Residue Changes in a Minibinder Against a PLAT Domain Protein

The target is a PLAT domain-containing protein from Boreoeutheria.
Target sequence: MPSYTVTVATGSQWFAGTDDYIYLSLVGSAGCSEKHLLDKPFYNDFERGAVDSYDVTVDEELGDIHLVKIEKRKYWLHDDWYLKYITLKTPSGDYVEFPCYRWITGEGEIVLRDGRVEPWLPLEYRCQMPQGFTPRYPV
Starting binder sequence: GLSIFEFIFEDLSKKQLKEVKKDFKKFKNKYGAEILYTPNAEPGTDVGYAVVNKKYRKELEDFAVFMFKKYGALPNRLA

Here is the predicted structure of the unmutated complex.
């Protein structure tokens, strides 16, 4: 069963941390994981300025990870979270970074991708793409 | 395996957004795709994802051309 080390960096600004429930799932080239609650016993997860690491074991091989899904669910009170980035250490020991650098407000799901993609269109349409287009971080 | 595309939408009107969601839903229903959509990922920019079984790779490519022609959506392949 493949295991990933998930590292979550919370912002250092005032009120950046959260007490809400944070679930993670992975979308890979070969499959998707179930949701995993990111929680350590006897520990205040996602405190302001924290860099927290979690071991996530998935049921099947996922291939190369392209997207990370984050679901934030209310624990008690409204509790916004400034997420800097998530990194994965893959079972093979490689590292992949998923930047965010924004406030995650309320409840809901966000999707992060790594910072590297290539534009795609069939050759006959490539001249129609904007010149100088640069992929943006999804947040 | 999976085939995965990202779609970048600039300056969608409210009417266009409704149509985009309908078009994604049709693709999802036809091919069993997972659709993820982030409105205002940056100001004026929406980002969508379609995740589908790799046997529908050609159909996903055709959908990307359709979304480009209809909305100017810029596609990126992730897988």
């Amino acid at each position: 069963m493949p295991s990933y080390t998930v590292t979550v960096a919370t912002g250092s600004q005032w009120f950046a941390g959260t007490d809400d429930y944070i679930y993670l799932s992975l979308v890979g080239s070969a499959g998707c994981s179930e949701k995993h609650l990111l929680d350590k016993p006897f520990y205040n997860d996602f405190e302001r300025g924290a860099v927290d690491s979690y071991d996530v074991t998935v049921d099947e091989e996922l291939g190369d990870i392209h997207l990370v899904k984050i679901e934030k669910r209310k624990y008690w009170l409204h509790d916004d979270w400034y997420l800097k980035y998530i990194t994965l250490k893959t079972p093979s020991g490689d590292y992949v970074e998923f930047p965010c650098y924004r406030w995650i407000t309320g409840e809901g799901e966000i999707v992060l991708r790594d910072g590297r993609v290539e534009p795609w269109l069939p050759l006959e349409y490539r001249c129609q793409m904007p010149q100088g287009f640069t992929p943006r971080y999804p947040v | 395996g999976l085939s995965i595309f990202e779609f970048i939408f600039e300056d969608l009107s409210k009417k266009q957004l409704k149509e985009v969601k309908k078009d994604f839903k049709k693709f999802k229903n036809k091919y069993g795709a997972e659709i993820l959509y982030t409105p205002n990922a940056e100001p004026g920019t929406d980002v969508g994802y379609a995740v589908v079984n790799k046997k529908y790779r050609k159909e996903l490519e055709d959908f990307a051309v359709f979304m480009f022609k209809k909305y100017g959506a810029l596609p990126n392949r992730l897988a």
All structures here are computed, and every change in binding is a prediction, not a measurement.

1. Does p.Asn76Thr + p.Arg77Pro cost us anything in predicted binding to the target? Both residues sit on the binder's strand 4. Asn76 packs against the target's Val117 and Glu118, and Arg77 lies against its Trp120.
Result: No predicted cost; binding holds about level, and the starting design remains the current lead. Thr76 hydrogen-bonds to the backbone of Trp120, while Pro77 has no lasting contact. The pose shifts, and Phe5, Ile8 and Glu61 each lose an aromatic partner. The new hydrogen bond may offset some of that.

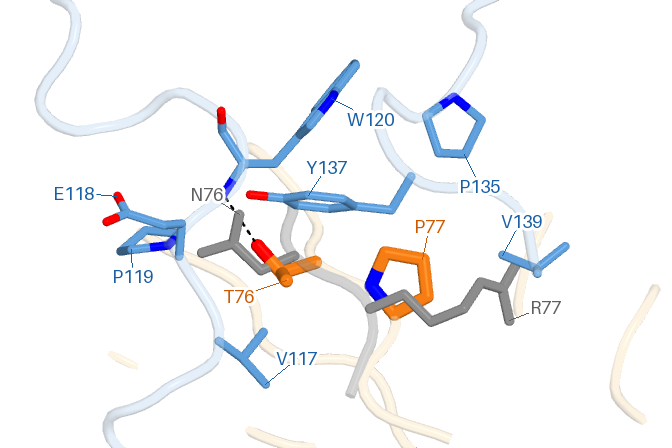
Close-up of p.Asn76Thr + p.Arg77Pro, with old side chains gray, new ones orange and target residues, including Val117, Glu118 and Trp120, blue. Throughout, dashed lines are the polar contacts of just the one model drawn; the discussion ignores those that don't recur across predictions.

2. May I ask you to tell me whether the p.Glu6Arg variant is predicted to bind the target less or more avidly than the current lead? Glu6, on strand 1, packs on the target's Arg113 and forms a salt bridge with it.
Result: Far less avidly, by prediction, so the lead stays. The model settles on no reliable pose, so there are no new contacts to read. The likely reason is charge: Arg6 would set a positive side chain beside the positive Arg113.

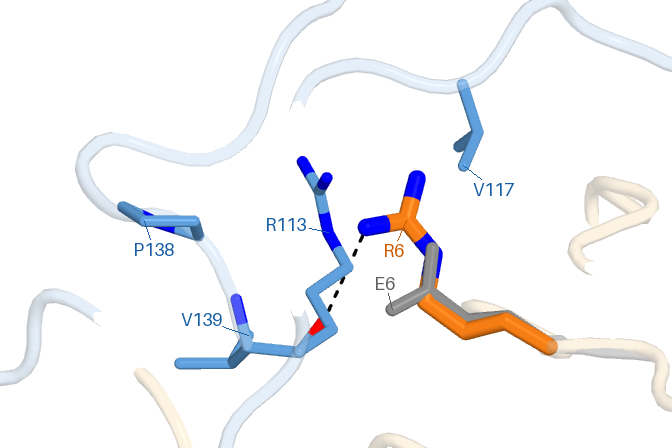
Close-up of p.Glu6Arg near target residues Arg113, Val117, Pro138 and Val139.

3. Will the target be bound less tightly, by prediction, after p.Pro75Val + p.Asn76Gln? On strand 4, Pro75 shares a backbone-to-backbone hydrogen bond with the target's Trp120 and packs on Trp120 and Leu121. Asn76 touches Val117 and Glu118.
Result: No, about equally tightly, as predicted; the lead is unchanged. Val75 keeps the backbone bond and its packing on Trp120 but leaves Leu121. Gln76 packs on Val117 and Pro135. Keeping the main Trp120 contacts probably explains the steady result.

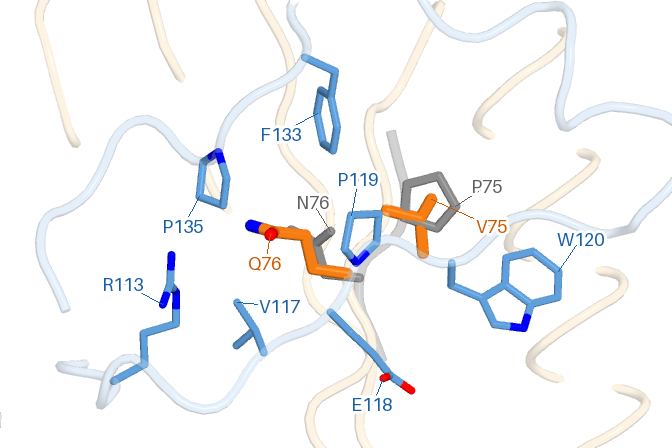
Close-up of p.Pro75Val + p.Asn76Gln near target residues Val117, Trp120 and Pro135.

4. What does p.Phe68Met + p.Leu78Met do to predicted binding? Phe68, on helix 2, packs on the target's Leu121 and Gln128. Leu78, on strand 4, makes a backbone hydrogen bond to His66 and packs on His66, Leu67, Arg113 and Val117.
Result: It weakens predicted binding, and the lead stays. Met68 moves to Pro122 and Tyr125. Met78 keeps its hydrogen bond but loses Arg113, and the binder's Lys69 lets go of Tyr125. Methionine lacks phenylalanine's aromatic ring, which may matter at 68, but the pair cannot be separated.

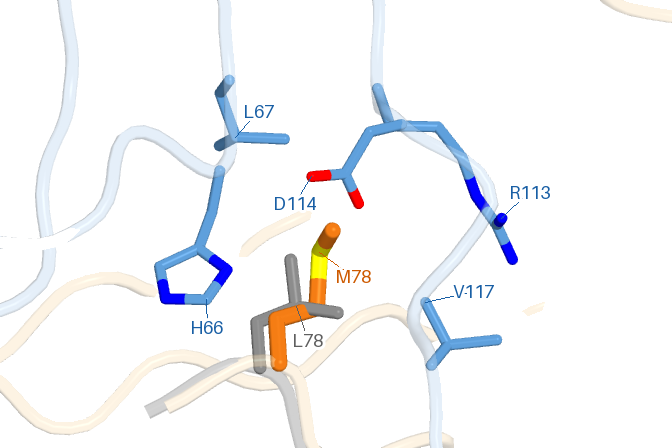
Close-up of p.Leu78Met near target residues His66, Leu67, Arg113 and Val117.

5. I'd be very thankful if you could tell me whether the p.Leu2Ile + p.Glu34Gln variant is predicted to lose or gain affinity relative to the current lead. Leu2, on strand 1, pairs backbone to backbone with the target's Ser29 and packs on Ala30 and Gly31. Glu34, on strand 2, forms a salt bridge with Lys69.
Result: It loses a great deal of predicted affinity, and the lead stays. No dependable pose emerges. Neutral Gln34 cannot form the salt bridge, but that alone need not account for so large a drop, and the contacts do not settle the cause.

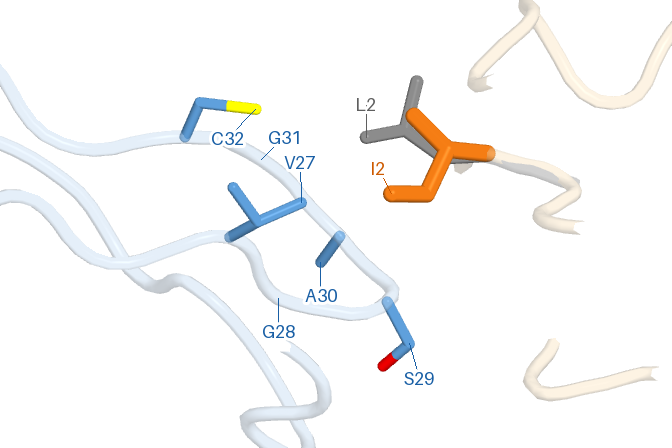
Close-up of p.Leu2Ile near target residues Gly28, Ser29, Ala30 and Gly31.

6. Does p.Phe5Leu + p.Glu61Ile cost us anything in predicted binding to the target? Phe5, on strand 1, and Glu61, on helix 2, both pack on the target's Trp120.
Result: Yes, some predicted binding is lost, and the lead stays. Leu5 finds no steady contact, and Ile61 turns to Tyr125. The pose shifts, and Ala64 and Val65 also leave Trp120. Losing the aromatic ring at 5 may loosen the hold on Trp120, though the two changes came together.

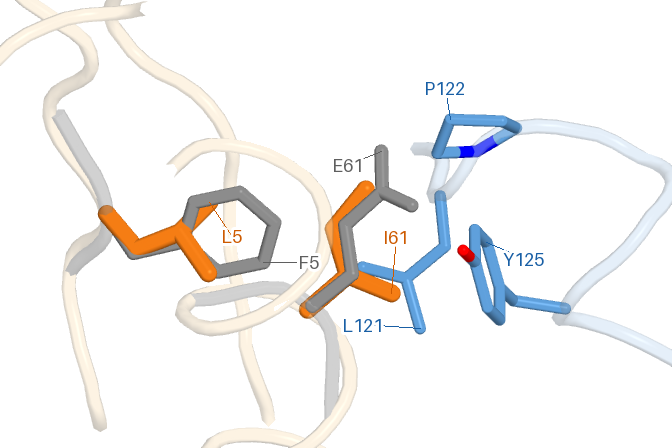
Close-up of p.Phe5Leu + p.Glu61Ile, the old binder laid onto the new pose, near target residues Leu121, Pro122 and Tyr125.

7. May I ask you to tell me whether the p.Ala41Gln + p.Leu74Met variant is predicted to bind the target less or more avidly than the current lead? Ala41, in a loop, only grazes the target's Val139. Leu74, on strand 4, packs on Pro130 and Phe133.
Result: More avidly, by prediction. Both changes are carried forward in a new lead. Gln41 packs on Arg102, Met74 merely brushes Leu121, and the binder's Arg77 gains a salt bridge with Glu118. Gln41's greater length may help it reach Arg102, but the gain belongs to the pair.

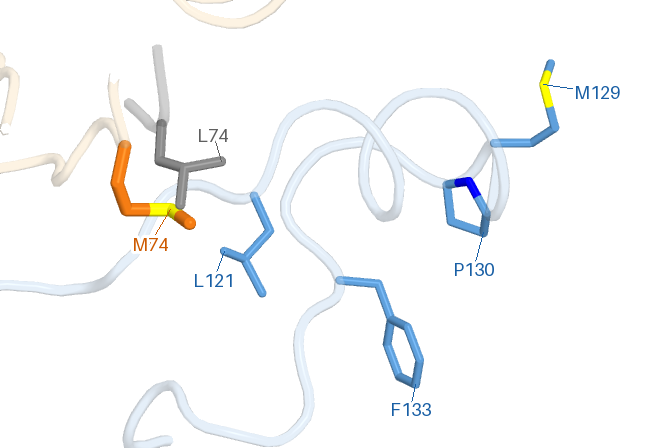
Close-up of p.Leu74Met near target residues Leu121, Met129, Pro130 and Phe133.

8. Will the target be bound less tightly, by prediction, after p.Gln41His + p.Glu61Ala? In the current lead, Gln41 packs on the target's Arg102, and Glu61, on helix 2, packs on Trp120.
Result: Yes, less tightly, as predicted; Gln41 and Glu61 stay. His41 adds hydrogen bonding to Arg102, but Ala61 touches Tyr125 instead of Trp120. The pose shifts, and Phe5 and Ala64 leave Trp120 too. Small Ala61 probably covers less of the target, and the extra bonding at 41 does not make up the difference.

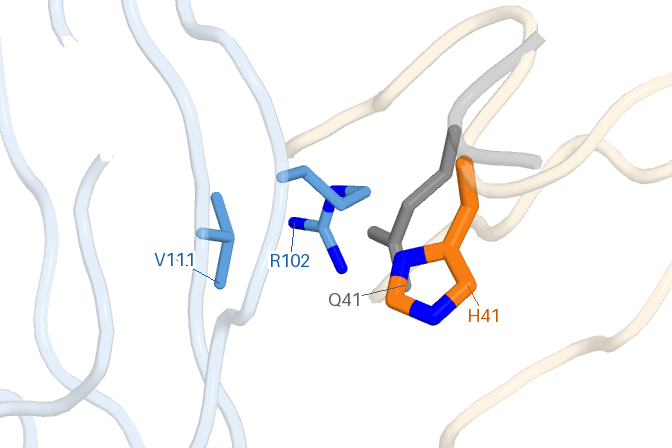
Close-up of p.Gln41His near target residues Arg102 and Val111.

9. What does p.Asn76Pro + p.Leu78Pro do to predicted binding? Both positions are on strand 4. Asn76 packs on the target's Val117, while Leu78 makes a backbone hydrogen bond to His66 and packs on His66, Leu67, Arg113 and Val117.
Result: It weakens predicted binding severely, and the lead stays. No trustworthy pose results. Proline lacks the backbone hydrogen that other residues carry and often disrupts strands, so the edge that meets His66 may not hold. Which proline does more harm is unknown.

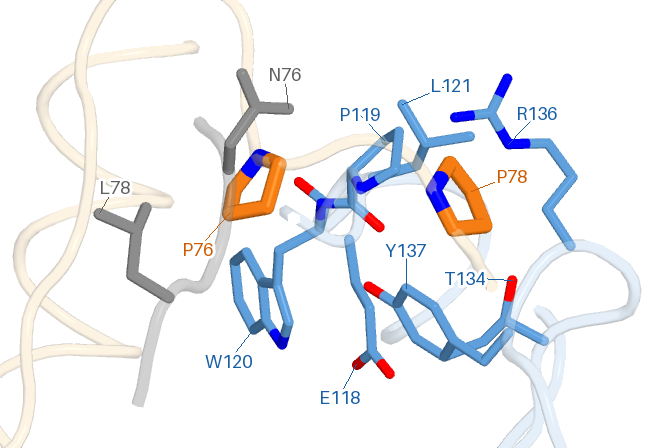
Close-up of p.Asn76Pro + p.Leu78Pro, laid onto the earlier design's pose, near target residues Glu118, Trp120 and Leu121.

10. I'd be very thankful if you could tell me whether the p.Glu34Leu + p.Pro75Val variant is predicted to lose or gain affinity relative to the current lead. Glu34, on strand 2, holds a salt bridge with the target's Lys69. Pro75, on strand 4, pairs backbone to backbone with Trp120 and packs on it.
Result: It gains predicted affinity, and both changes join the lead. Val75 keeps both Trp120 contacts. Leu34 gives up the salt bridge and just skims Val27 and Cys32, while Leu36 loses Lys69. The listed contacts do not explain the gain.

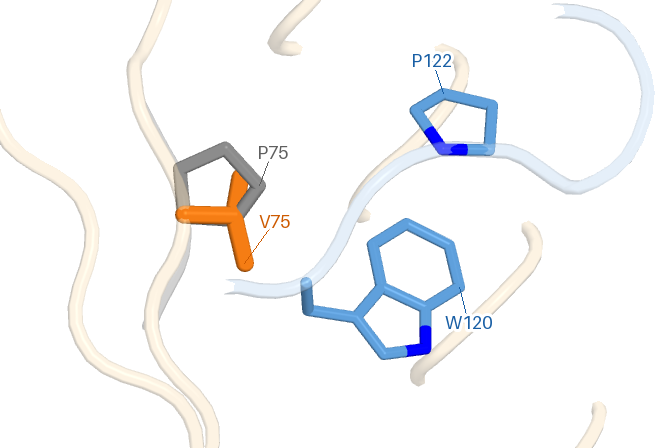
Close-up of p.Pro75Val near target residues Trp120 and Pro122.

11. Does p.Glu6Gln cost us anything in predicted binding to the target? Glu6, on strand 1, still packs on the target's Arg113 and bridges to it by charge.
Result: No, it gains predicted binding, and Gln6 enters the lead. The side chain now hydrogen-bonds to the backbone of Val139. Nearby, Ile8 packs on Pro135 and Val139, and Glu10 hydrogen-bonds to the backbone of Arg136. A neutral, polar side chain seems to suit this spot, even at the price of the salt bridge.

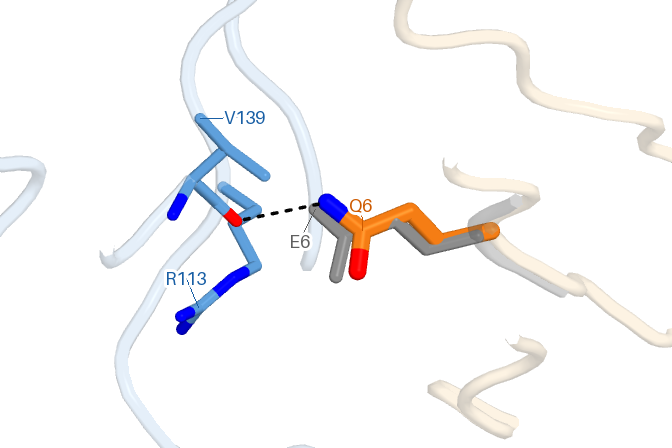
Close-up of p.Glu6Gln near target residues Arg113 and Val139.

12. May I ask you to tell me whether the p.Asp11Arg + p.Pro43Asp variant is predicted to bind the target less or more avidly than the current lead? Both residues lie in loops. Asp11 forms a salt bridge with the target's Arg136, and Pro43 packs on Tyr137.
Result: Far less avidly, by prediction, so the lead stays. Neither new residue keeps a steady contact, and Gln6 and Ile8 lose theirs at Val139 and Pro135. Arg11 probably repels the like-charged Arg136, though Asp43 may contribute.

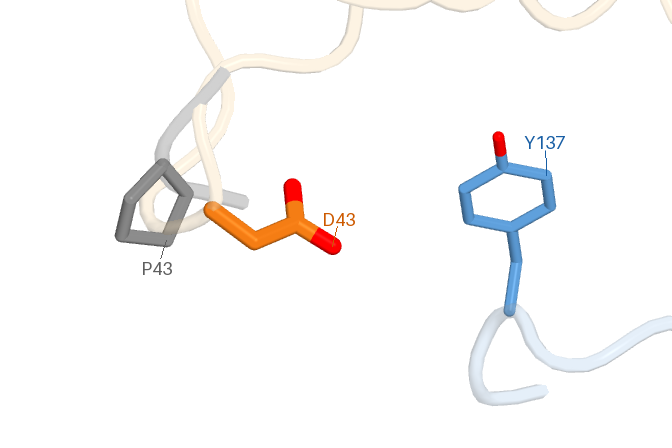
Close-up of p.Pro43Asp near target residue Tyr137.

13. Will the target be bound less tightly, by prediction, after p.Glu10Val + p.Ala64Phe? Glu10, on strand 1, hydrogen-bonds to the backbone of the target's Arg136 and packs on that residue. Ala64, on helix 2, packs on Trp120.
Result: Yes, far less tightly, as predicted; the lead is kept. Val10 has no steady contact, Phe64 moves to Leu121, and the pose shifts. Asp11 also loses its salt bridge. Valine's side chain cannot hydrogen-bond, a likely part of the loss, but bulky Phe64 may share the blame.

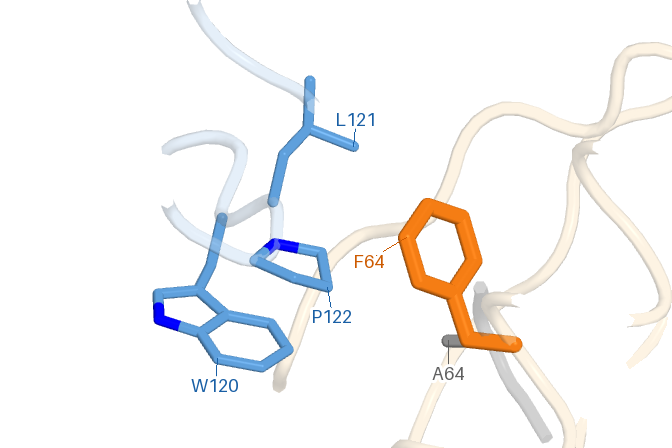
Close-up of p.Ala64Phe near target residues Trp120, Leu121 and Pro122.

14. What does p.Tyr49His do to predicted binding? Tyr49, on strand 3, packs on the target's Leu67, Val111 and Arg113.
Result: It weakens predicted binding, and Tyr49 stays in the lead. His49 still meets Leu67 and Val111 but not Arg113, which Leu78 now touches. Thr45 loses Val139. The smaller, more polar ring probably covers this largely greasy patch less well.

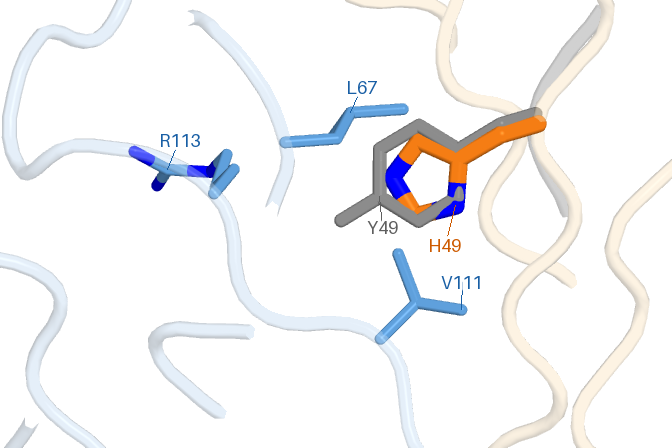
Close-up of p.Tyr49His near target residues Leu67, Val111 and Arg113.

15. I'd be very thankful if you could tell me whether the p.Leu36Tyr + p.Thr45Phe variant is predicted to lose or gain affinity relative to the current lead. Leu36, on strand 2, packs on the target's Val111, and Thr45, on strand 3, packs on Val139.
Result: It loses predicted affinity, and the lead stands. Tyr36 reaches Leu67, Lys69 and Val111, yet Phe45 hardly meets Arg136, and Glu10 loses its contacts there. The added bulk may disturb the neighboring fit, but neither change is isolated.

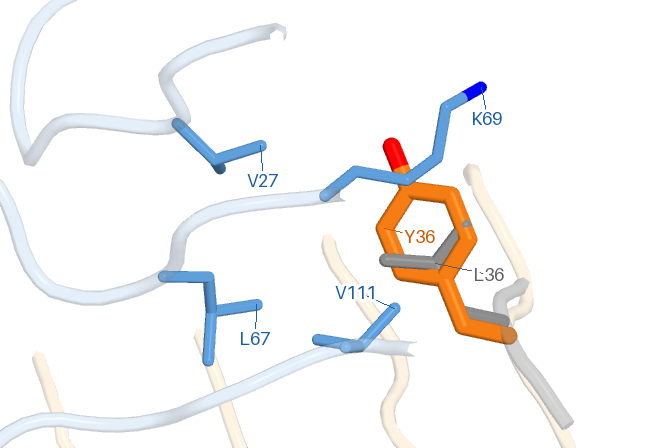
Close-up of p.Leu36Tyr near target residues Val27, Leu67, Lys69 and Val111.

16. Does p.Asp11Asn + p.Gln41Asp cost us anything in predicted binding to the target? Asp11 bridges to the target's Arg136, and Gln41 packs on Arg102; both are loop residues.
Result: Yes, much predicted binding is lost, and the lead stays. Asp41 gains a salt bridge with Arg102 and packs on Tyr137, but Asn11 has no steady contact, and Gln6 and Ile8 lose theirs. Neutral Asn11 cannot form the salt bridge to Arg136, which probably matters more than the new one at 41.

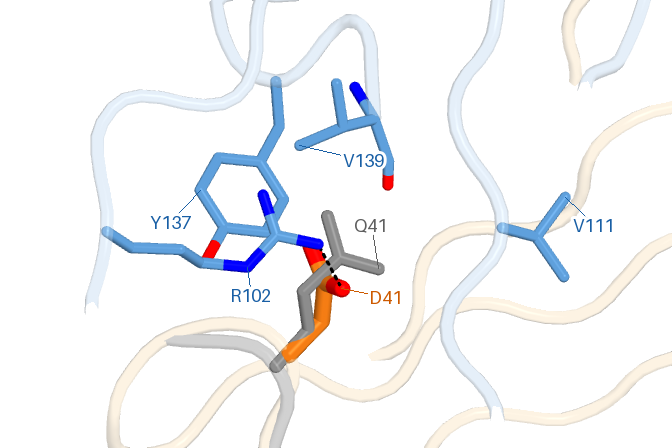
Close-up of p.Gln41Asp near target residues Arg102, Val111, Tyr137 and Val139.

17. May I ask you to tell me whether the p.Ile8Gln + p.Ala64Val variant is predicted to bind the target less or more avidly than the current lead? Ile8, on strand 1, packs on the target's Pro135 and Val139, and Ala64, on helix 2, packs on Trp120.
Result: Far less avidly, by prediction, and the lead is unchanged. Gln8 packs on Pro138 instead, while Val64 stays on Trp120. Glu10 and Asp11 lose their polar contacts with Arg136. Polar Gln8 is probably a poor match for the greasy surface Ile8 covered, though Val64 is not cleared.

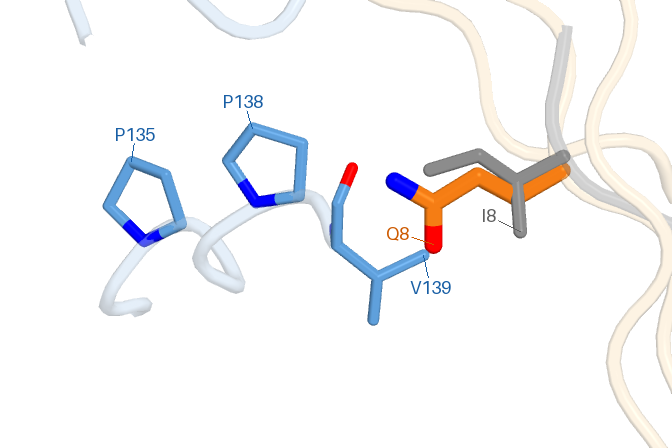
Close-up of p.Ile8Gln near target residues Pro135, Pro138 and Val139.

18. Will the target be bound less tightly, by prediction, after p.Leu2Asn + p.Ala64Met? Leu2, on strand 1, pairs backbone to backbone with the target's Ser29 and packs on Ser29, Ala30 and Gly31. Ala64 packs on Trp120.
Result: Yes, less tightly, as predicted; the lead stays. Asn2 keeps the pairing and adds a hydrogen bond to the backbone of Gly28, but leaves Ala30 and Gly31. Met64 moves to Leu121, Pro122 and Tyr125, while Phe5, Glu61 and Val65 all lose Trp120. Met64's size may be what disturbs that cluster.

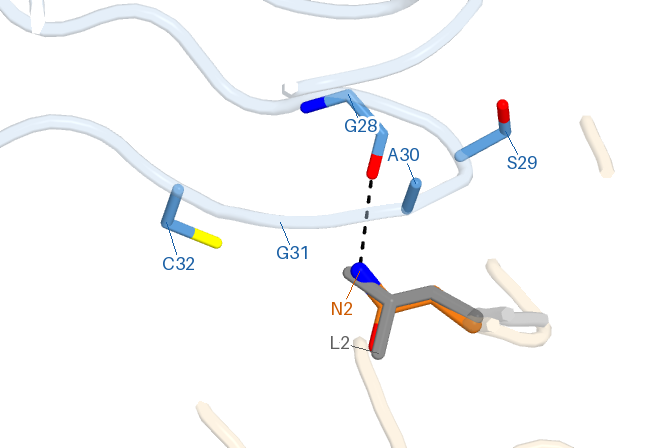
Close-up of p.Leu2Asn near target residues Gly28, Ser29, Ala30 and Gly31.

The best design overall is the lead set by p.Glu6Gln. It carries p.Glu6Gln + p.Glu34Leu + p.Ala41Gln + p.Leu74Met + p.Pro75Val, and its predicted binding is far better than the starting design's.
Final binder sequence: GLSIFQFIFEDLSKKQLKEVKKDFKKFKNKYGALILYTPNQEPGTDVGYAVVNKKYRKELEDFAVFMFKKYGAMVNRLA

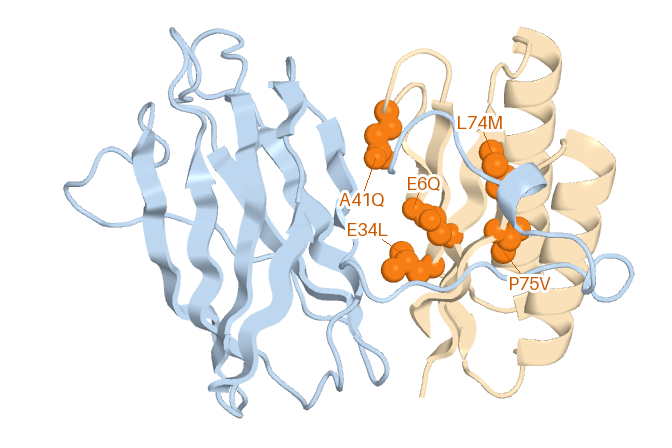
The whole final complex, target pale blue and binder pale orange, with the side chains that differ from the start as orange spheres.

What does this target want from a binder? The predictions favor a strand 1 that meets the target's closing stretch, Pro135 to Val139, with mixed chemistry: neutral, polar Gln6, greasy Ile8, and acidic Glu10 and Asp11 at Arg136. Arginine at 6 fares badly on its own, and both pairs that remove Asp11's charge fall far.

Trp120 wants close cover from Phe5, Glu61, small Ala64, Val65 and Val75. Every pair that enlarges residue 64 does worse, though none isolates it. On strand 3, Tyr49 is favored over histidine by a direct test. On strand 4, Leu78 serves His66 and its neighbors; avoid paired prolines at 76 and 78. Position 76 itself tolerates threonine or glutamine in the pairs tried.

Leu2 is best left alone, as both pairs that alter it lose ground. At 41, glutamine beside Arg102 is favored, and neither histidine nor aspartate improves on it in its pair. Position 34 can give up its salt bridge when leucine arrives with Val75, so not every charge pair is worth keeping.